Target, the ribosome-associated heat shock protein Hsp15 from Sphingomonas: MAEATMRLDRFLWFARLAKTRTVAQELAATGRLRCDGRLVEKAAAAIRVGNVLTFAAHGRVRTVRVDALPPRRGPAPEARACYTDLTVGTEAPQVANVSQQDPID

Starting binder, a 91-residue minibinder: QYNEWEDLFNEEELRIFERMMDRMDEEIYERNKDKLERMYREYFRRIEEAESEEERERIEDEMEDRMFAIYDPPMEEEIRRRRAAARRRRQ

In silico complex, binder last:
């Protein structure tokens, strides 16, 4: 079976990492997102499970690993199940404090 | 439009705004749950029946456009309201 892929901009929107579709498309198209360390310049770039995305959105730099490709923009718990937040640079490696931002979804 | 967010809000305002947007996302889903779930079932059936990658992509694009019509108008209206309030506070 071929490995499943999804458009980057669609993933950002369905996984609720971008709050609107317009922001998702801008993130994917304007050279502000890296996938596995490589700069992405096309909104239609394909991503797959295991890719690591680093991007700035809504005033914050986020790093997430893709854990699943959401088939729709469903409820928030479904969206949060599609990635692991790896944004360790904004938190201590063993965070024991109350969250300063939304580091886990 | 993206740059207007960063210029209008300080860090605390951005955190409050993000929580509000997350709450709105959930409320939009709950308000439209029956319609969205029915719509998803119809599109997923069509995707399973698609005979080519090109047909599947077309169907997925159509579904995305239908979802956009439900989610983005109320979100953009709330963003507009928050921008206006932030501009007043900065004056």
């Amino acid at each position: 079976m071929a490995e499943a892929t999804m458009r980057l901009d669609r993933f950002l929107w369905f996984a609720r990492l971008a709050k609107t579709r317009t922001v998702a498309q801008e993130l994917a198209a304007t050279g502000r997102l890296r996938c596995d360390g490589r700069l992405v310049e096309k909104a239609a770039a394909a991503i797959r499970v295991g890719n690591v995305l680093t991007f700035a959105a809504h005033g914050r730099v986020r790093t997430v690993r893709v854990d699943a490709l959401p088939p729709r923009r469903g409820p928030a718990p479904e969206a949060r199940a599609c990635y692991t937040d790896l944004t360790v640079g904004t938190e201590a490696p063993q965070v024991a404090n109350v969250s300063q931002q939304d580091p886990i979804d | 439009q993206y740059n207007e967010w960063e210029d209008l809000f300080n860090e605390e305002e951005l955190r409050i705004f993000e929580r509000m947007m997350d709450r709105m996302d959930e409320e939009i889903y709950e308000r439209n749950k029956d319609k969205l779930e029915r719509m998803y079932r119809e599109y997923f059936r069509r995707i399973e029946e698609a005979e080519s990658e090109e047909e599947r992509e077309r169907i997925e694009d159509e579904m995305e456009d239908r979802m956009f019509a439900i989610y983005d108008p109320p979100m953009e209206e709330e963003i507009r309201r928050r921008r206006a309030a932030a501009r007043r506070r900065r004056q």

The binder's second and third helices lie across a positively charged target surface that includes Arg10, Arg16, Lys19, Arg21, Arg60 and the Pro71–Ala76 loop, along with aromatic Trp13 and Phe14. All structures and binding effects here are computed rather than measured. Replacements are always in the binder.

## Mutant 1

The binder receives Glu26 to Asn and Tyr29 to Trp, and its predicted grip tightens. In helix 2, Glu26 rests against target Ala76, whereas Asn26 hydrogen-bonds to target Arg16. Trp29 keeps tyrosine's contact with target Gly74 and Pro75, using a broader ring. Either could help, and both enter the working design.

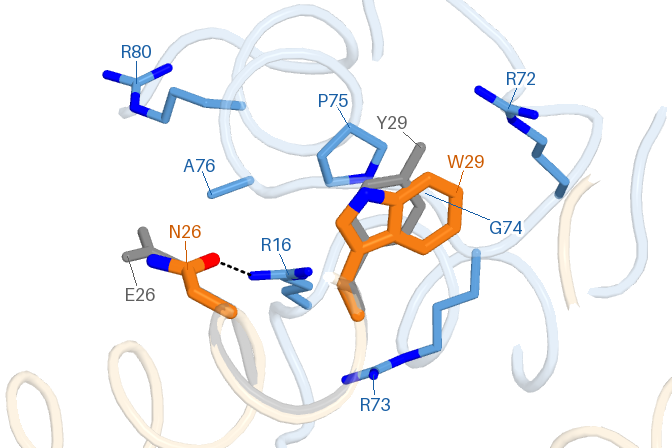
Tyr29 to Trp and Glu26 to Asn near target Arg16, Gly74, Pro75 and Ala76, with old side chains gray, new ones orange and target residues blue. These views use one predicted model apiece and draw its polar contacts as dashes; the text follows the consensus of the predictions, so the two can differ.

## Mutant 2

Asp25 to Asn with Glu64 to Gly, against the working design: predicted far worse. No reliable pose emerges. Asp25 normally pairs with target Arg16 and Arg73, while Glu64, in helix 3, bridges target Arg10 and Arg21 and touches Trp13. Both charges vanish, and glycine may also weaken the helix.

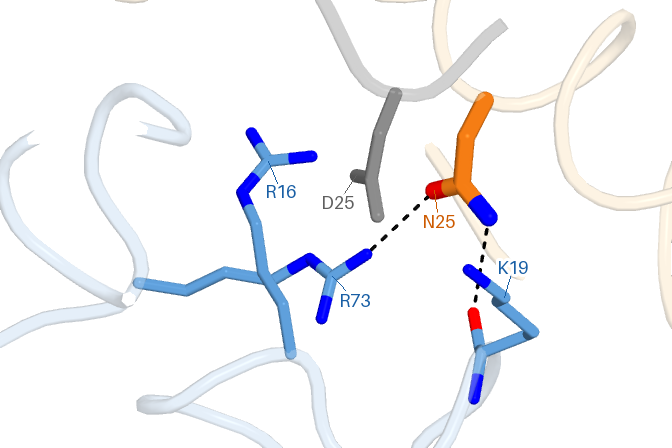
Asp25 to Asn beside target Arg16, Lys19 and Arg73.

## Mutant 3

Applying Glu60 to Trp and Asp72 to Ile is predicted to be strongly detrimental. Trp60 trades a salt bridge to target Arg10 for packing on Arg10 and Phe14. Further along helix 3, Asp72 hydrogen-bonds to the target backbone at Arg21 and Thr22, which isoleucine's hydrocarbon side chain cannot do.

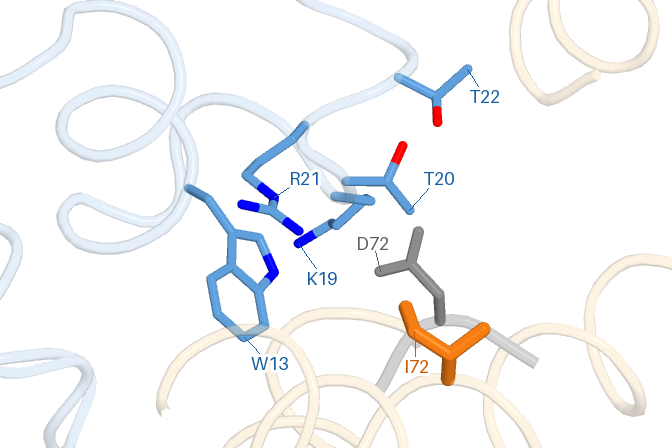
Asp72 to Ile beside target Thr20, Arg21 and Thr22.

## Mutant 4

The Trp5 to Gln, Asp72 to Ile mutant is likely to bind far less avidly than the working design. Helix 1 loses the Trp5 contact with target His58, Ile72 merely packs on target Thr20, and the binder shifts. Ile72 is common to this setback and the last, which points to Asp72's hydrogen bonds without isolating them.

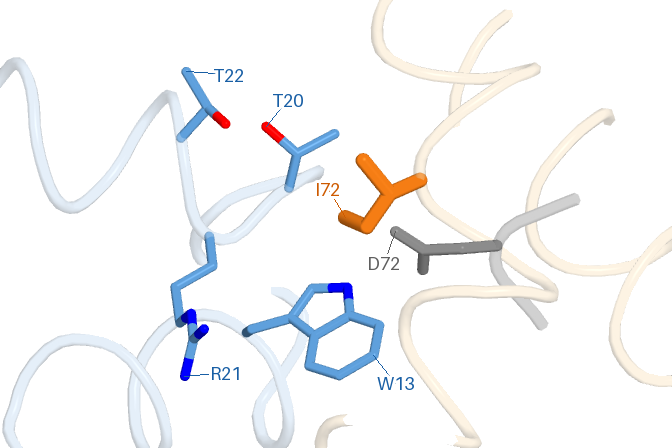
Asp72 to Ile near target Trp13, Thr20, Arg21 and Thr22.

## Mutant 5

With Glu18 to Asn, Phe44 to Tyr and Glu64 to Leu, the modelled grip loosens greatly. Asn18, in helix 2, gives up salt bridges to target Lys19, Arg60 and Arg62. Leu64 touches target Phe14 but cannot pair with Arg10 or Arg21. Tyr44's new hydrogen bond to the target Pro71 backbone apparently cannot compensate.

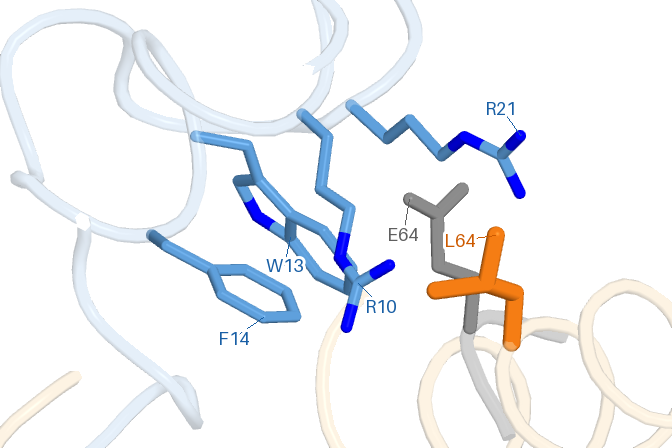
Glu64 to Leu among target Arg10, Trp13, Phe14 and Arg21.

## Mutant 6

Asp25 to Thr with Asp61 to Asn compares favorably with the working design in predicted binding. Thr25 still packs on target Arg16 and hydrogen-bonds to Arg73, while Asn61 replaces a salt bridge to target Arg10 with a hydrogen bond. Binder Phe68 also gains contact with target Trp13. Both replacements are kept. Asp25's charge seems dispensable, shifting suspicion in mutant 2 toward Gly64.

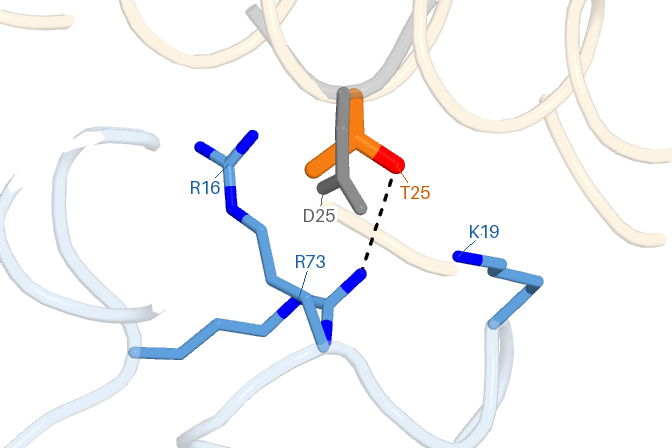
Asp25 to Thr beside target Arg16, Lys19 and Arg73.

## Mutant 7

Glu11 to Gln and Phe68 to Ala together are predicted to harm binding severely. Position 11 has little target contact either way. Phe68, in helix 3, lies against target Trp13 and Arg21, which alanine hardly reaches, and the pose moves. The missing ring is the likelier cause.

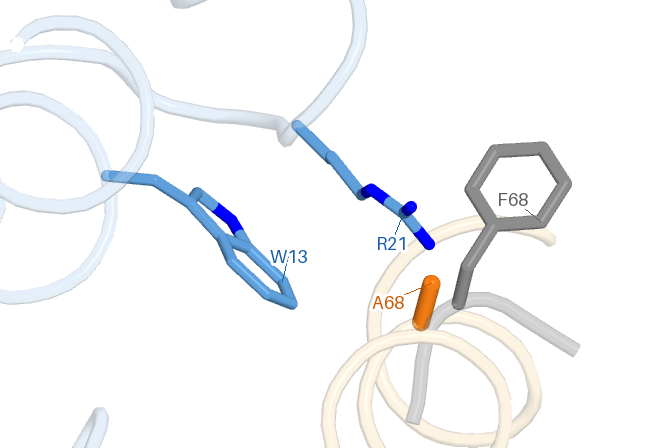
Phe68 to Ala facing target Trp13 and Arg21.

## Mutant 8

A mutant carrying Tyr2 to Leu, Tyr40 to Val and Phe68 to Asp is expected to bind much more weakly than the working design. It has no dependable placement. The aromatic rings removed had contacted target Val23 (Tyr2), Arg72 (Tyr40), and Trp13 and Arg21 (Phe68), so the loss cannot be apportioned.

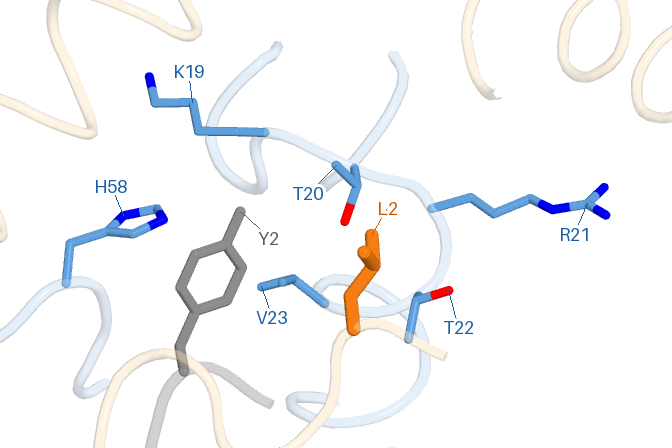
Tyr2 to Leu, laid onto the earlier pose, near target Val23 and His58.

## Mutant 9

The binder takes Gln1 to Tyr and Glu18 to Gln, and its computed hold weakens sharply. The terminal residue moves from target Glu26 to Arg32. Gln18 hydrogen-bonds to the target His58 backbone but loses the salt bridges to Lys19 and Arg60. Glutamine nearly matches glutamate in shape, suggesting that charge matters here.

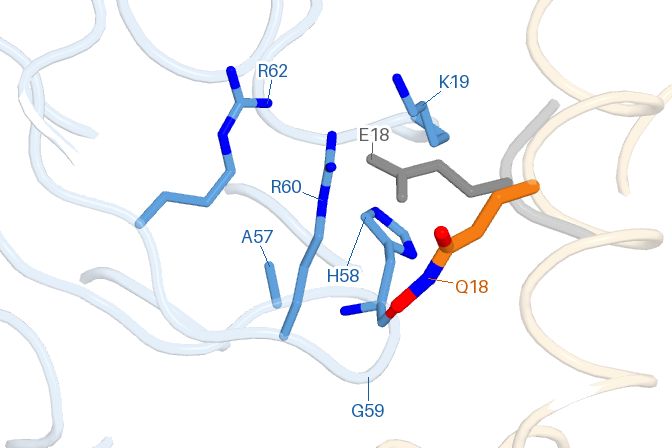
Glu18 to Gln near target Lys19, His58 and Arg60.

## Mutant 10

Glu37 to Trp with Met63 to Trp, set against the working design: far poorer predicted binding. The model cannot place the binder confidently. Glu37's salt bridge to target Arg72 is removed, and where Met63 only grazes target Pro71, a bulky tryptophan may crowd the loop.

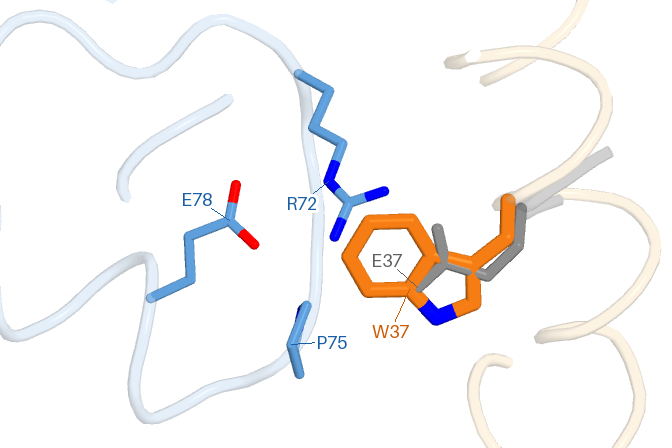
Glu37 to Trp, laid onto the earlier pose, near target Arg72, Pro75 and Glu78.

## Mutant 11

Introducing Glu6 to Thr and Asp65 to Trp is predicted to be detrimental. Position 6 brushes target Gly59 before and after. Asp65 pairs with target Arg21, whereas Trp65 finds no lasting partner, which plausibly explains the decline.

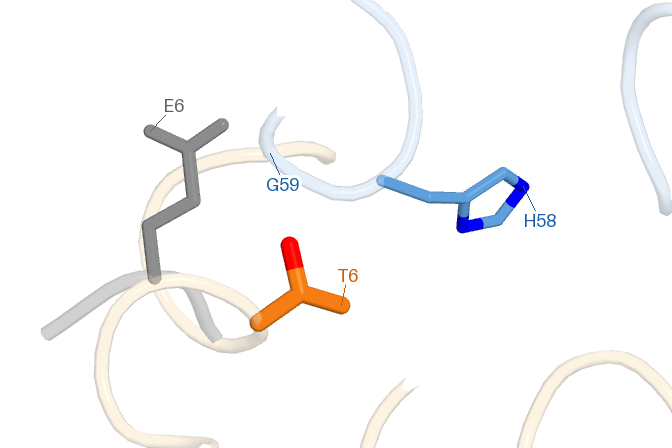
Glu6 to Thr near target His58 and Gly59.

## Mutant 12

The Asn26 to Tyr, Tyr40 to Asp mutant probably binds far less tightly than the working design, according to the model. No trustworthy pose forms. Asn26's hydrogen bond to target Arg16 and Tyr40's packing on target Arg72 are both at stake. Offering that arginine a negative charge does not rescue the pair.

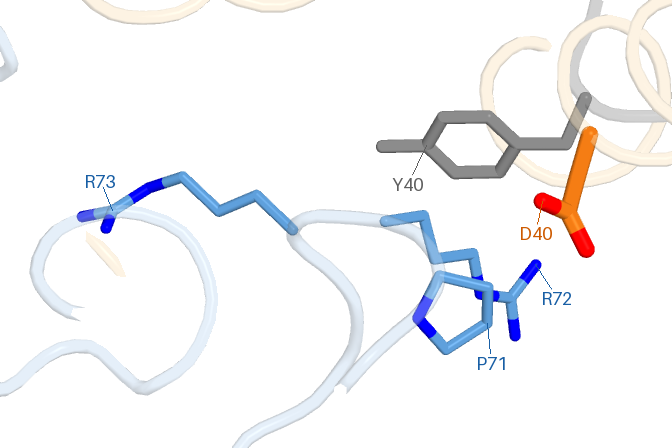
Tyr40 to Asp, laid onto the earlier pose, beside target Pro71, Arg72 and Arg73.

## Mutant 13

Helix 3 is altered by Glu60 to Leu, Met63 to His and Met67 to Gln, and the predicted grip strengthens. His63 and Gln67 hydrogen-bond to the target backbone at Pro71 and Arg73, respectively, and Gln67 still packs on Trp13 and Arg72. Leu60 rests on target Arg10 instead of forming a salt bridge. Polar groups may suit the loop's exposed backbone, though no replacement is isolated. All three join the working design.

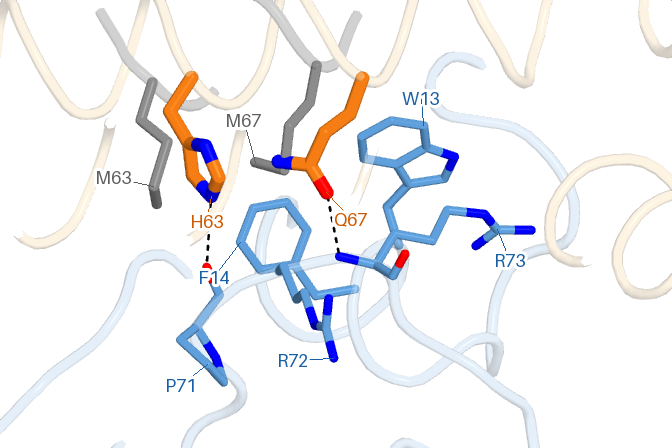
Met67 to Gln and Met63 to His near target Trp13, Pro71, Arg72 and Arg73.

## Mutant 14

Glu18 to Met with Asp72 to Pro falls far below the working design in predicted binding. The pose becomes uncertain. Methionine cannot form salt bridges with target Lys19 and Arg60. Proline cannot reproduce Asp72's hydrogen bonds to target Trp13 and the Arg21 backbone, and may kink helix 3.

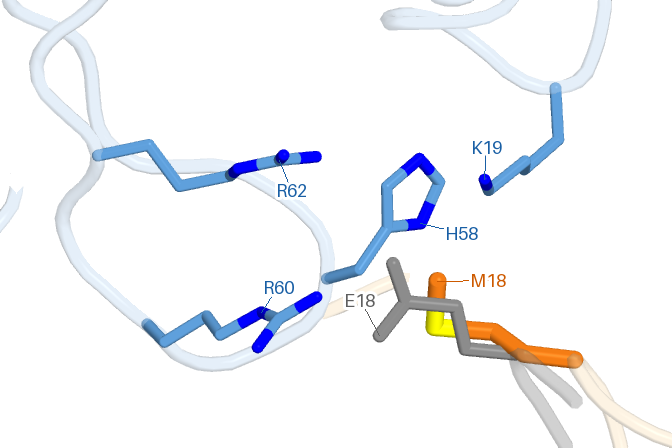
Glu18 to Met, laid onto the earlier pose, near target Lys19, His58 and Arg60.

## Mutant 15

Together, Asn10 to Thr, Leu14 to Trp and Tyr40 to Leu are predicted to be roughly neutral. Loop position 10 stays clear of the target, and Trp14 packs on target His58, which leucine only skims. Leu40 preserves contact with target Pro71 and Arg72, perhaps providing a reach that valine and aspartate lack. The working design stays unchanged.

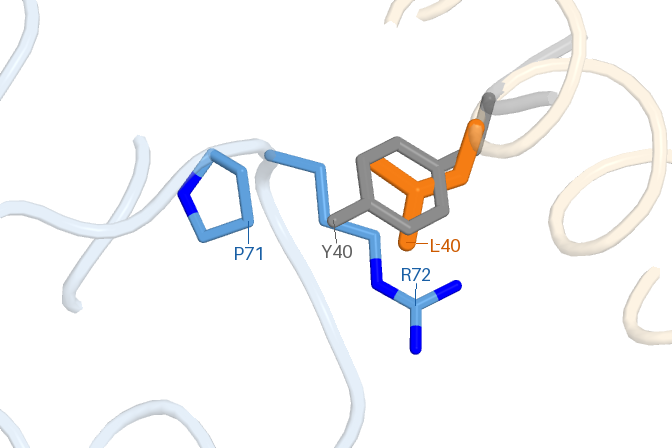
Tyr40 to Leu beside target Pro71 and Arg72.

## Mutant 16

The Glu11 to Asp, Ser52 to Gly mutant is expected to bind about as well as the working design. Neither position, in helix 2 and a loop respectively, touches the target consistently before or after. Neither replacement is kept.

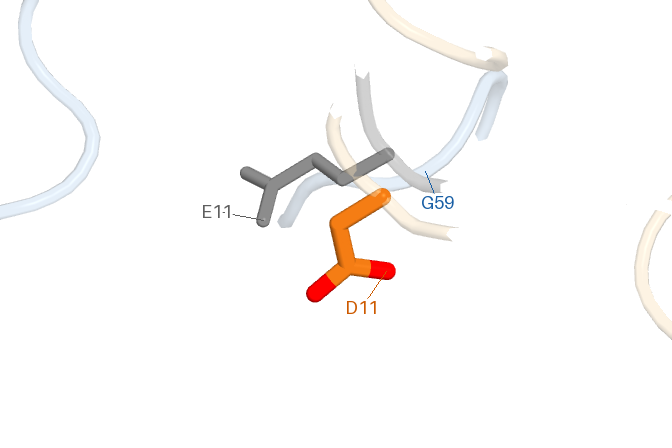
Glu11 to Asp near target Gly59.

## What the predictions favor

The best design is mutant 13, which also carries the replacements from mutants 1 and 6. It is predicted to bind far better than the start, with a confidently modelled interface.

Its sequence: QYNEWEDLFNEEELRIFERMMDRMTNEIWERNKDKLERMYREYFRRIEEAESEEERERILNEHEDRQFAIYDPPMEEEIRRRRAAARRRRQ

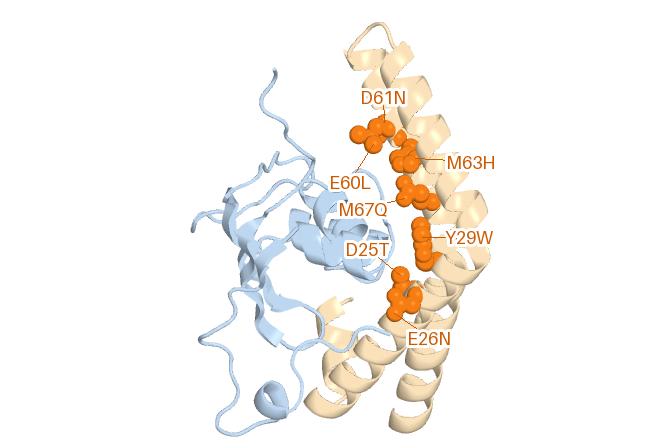
The final complex, with the target pale blue, the binder pale orange and side chains that differ from the start as orange spheres.

Because replacements came in groups, single-position preferences are inferences. The predictions favor acidic binder residues at selected sites: Glu18 for target Lys19 and Arg60, Glu64 for Arg10 and Arg21, and Asp72 for Trp13 and the Arg21 backbone. With less evidence, they also favor Asp65 for target Arg21 and Glu37 for Arg72.

Packing appears to need a ring at binder position 68, against target Trp13 and Arg21, and a sizeable side chain such as tyrosine or leucine at 40. Trp29 fits along the target's Arg72–Pro75 stretch.

Not every target arginine calls for an acid. Neutral Thr25 and Asn26 suit target Arg16, Leu60 and Asn61 suit Arg10, and His63 and Gln67 supply hydrogen bonds to the loop backbone. The changes to avoid are removing the charge at binder positions 18, 64 or 72, shrinking Phe68, placing a short side chain at 40, and probably putting glycine or proline within the contacting part of helix 3.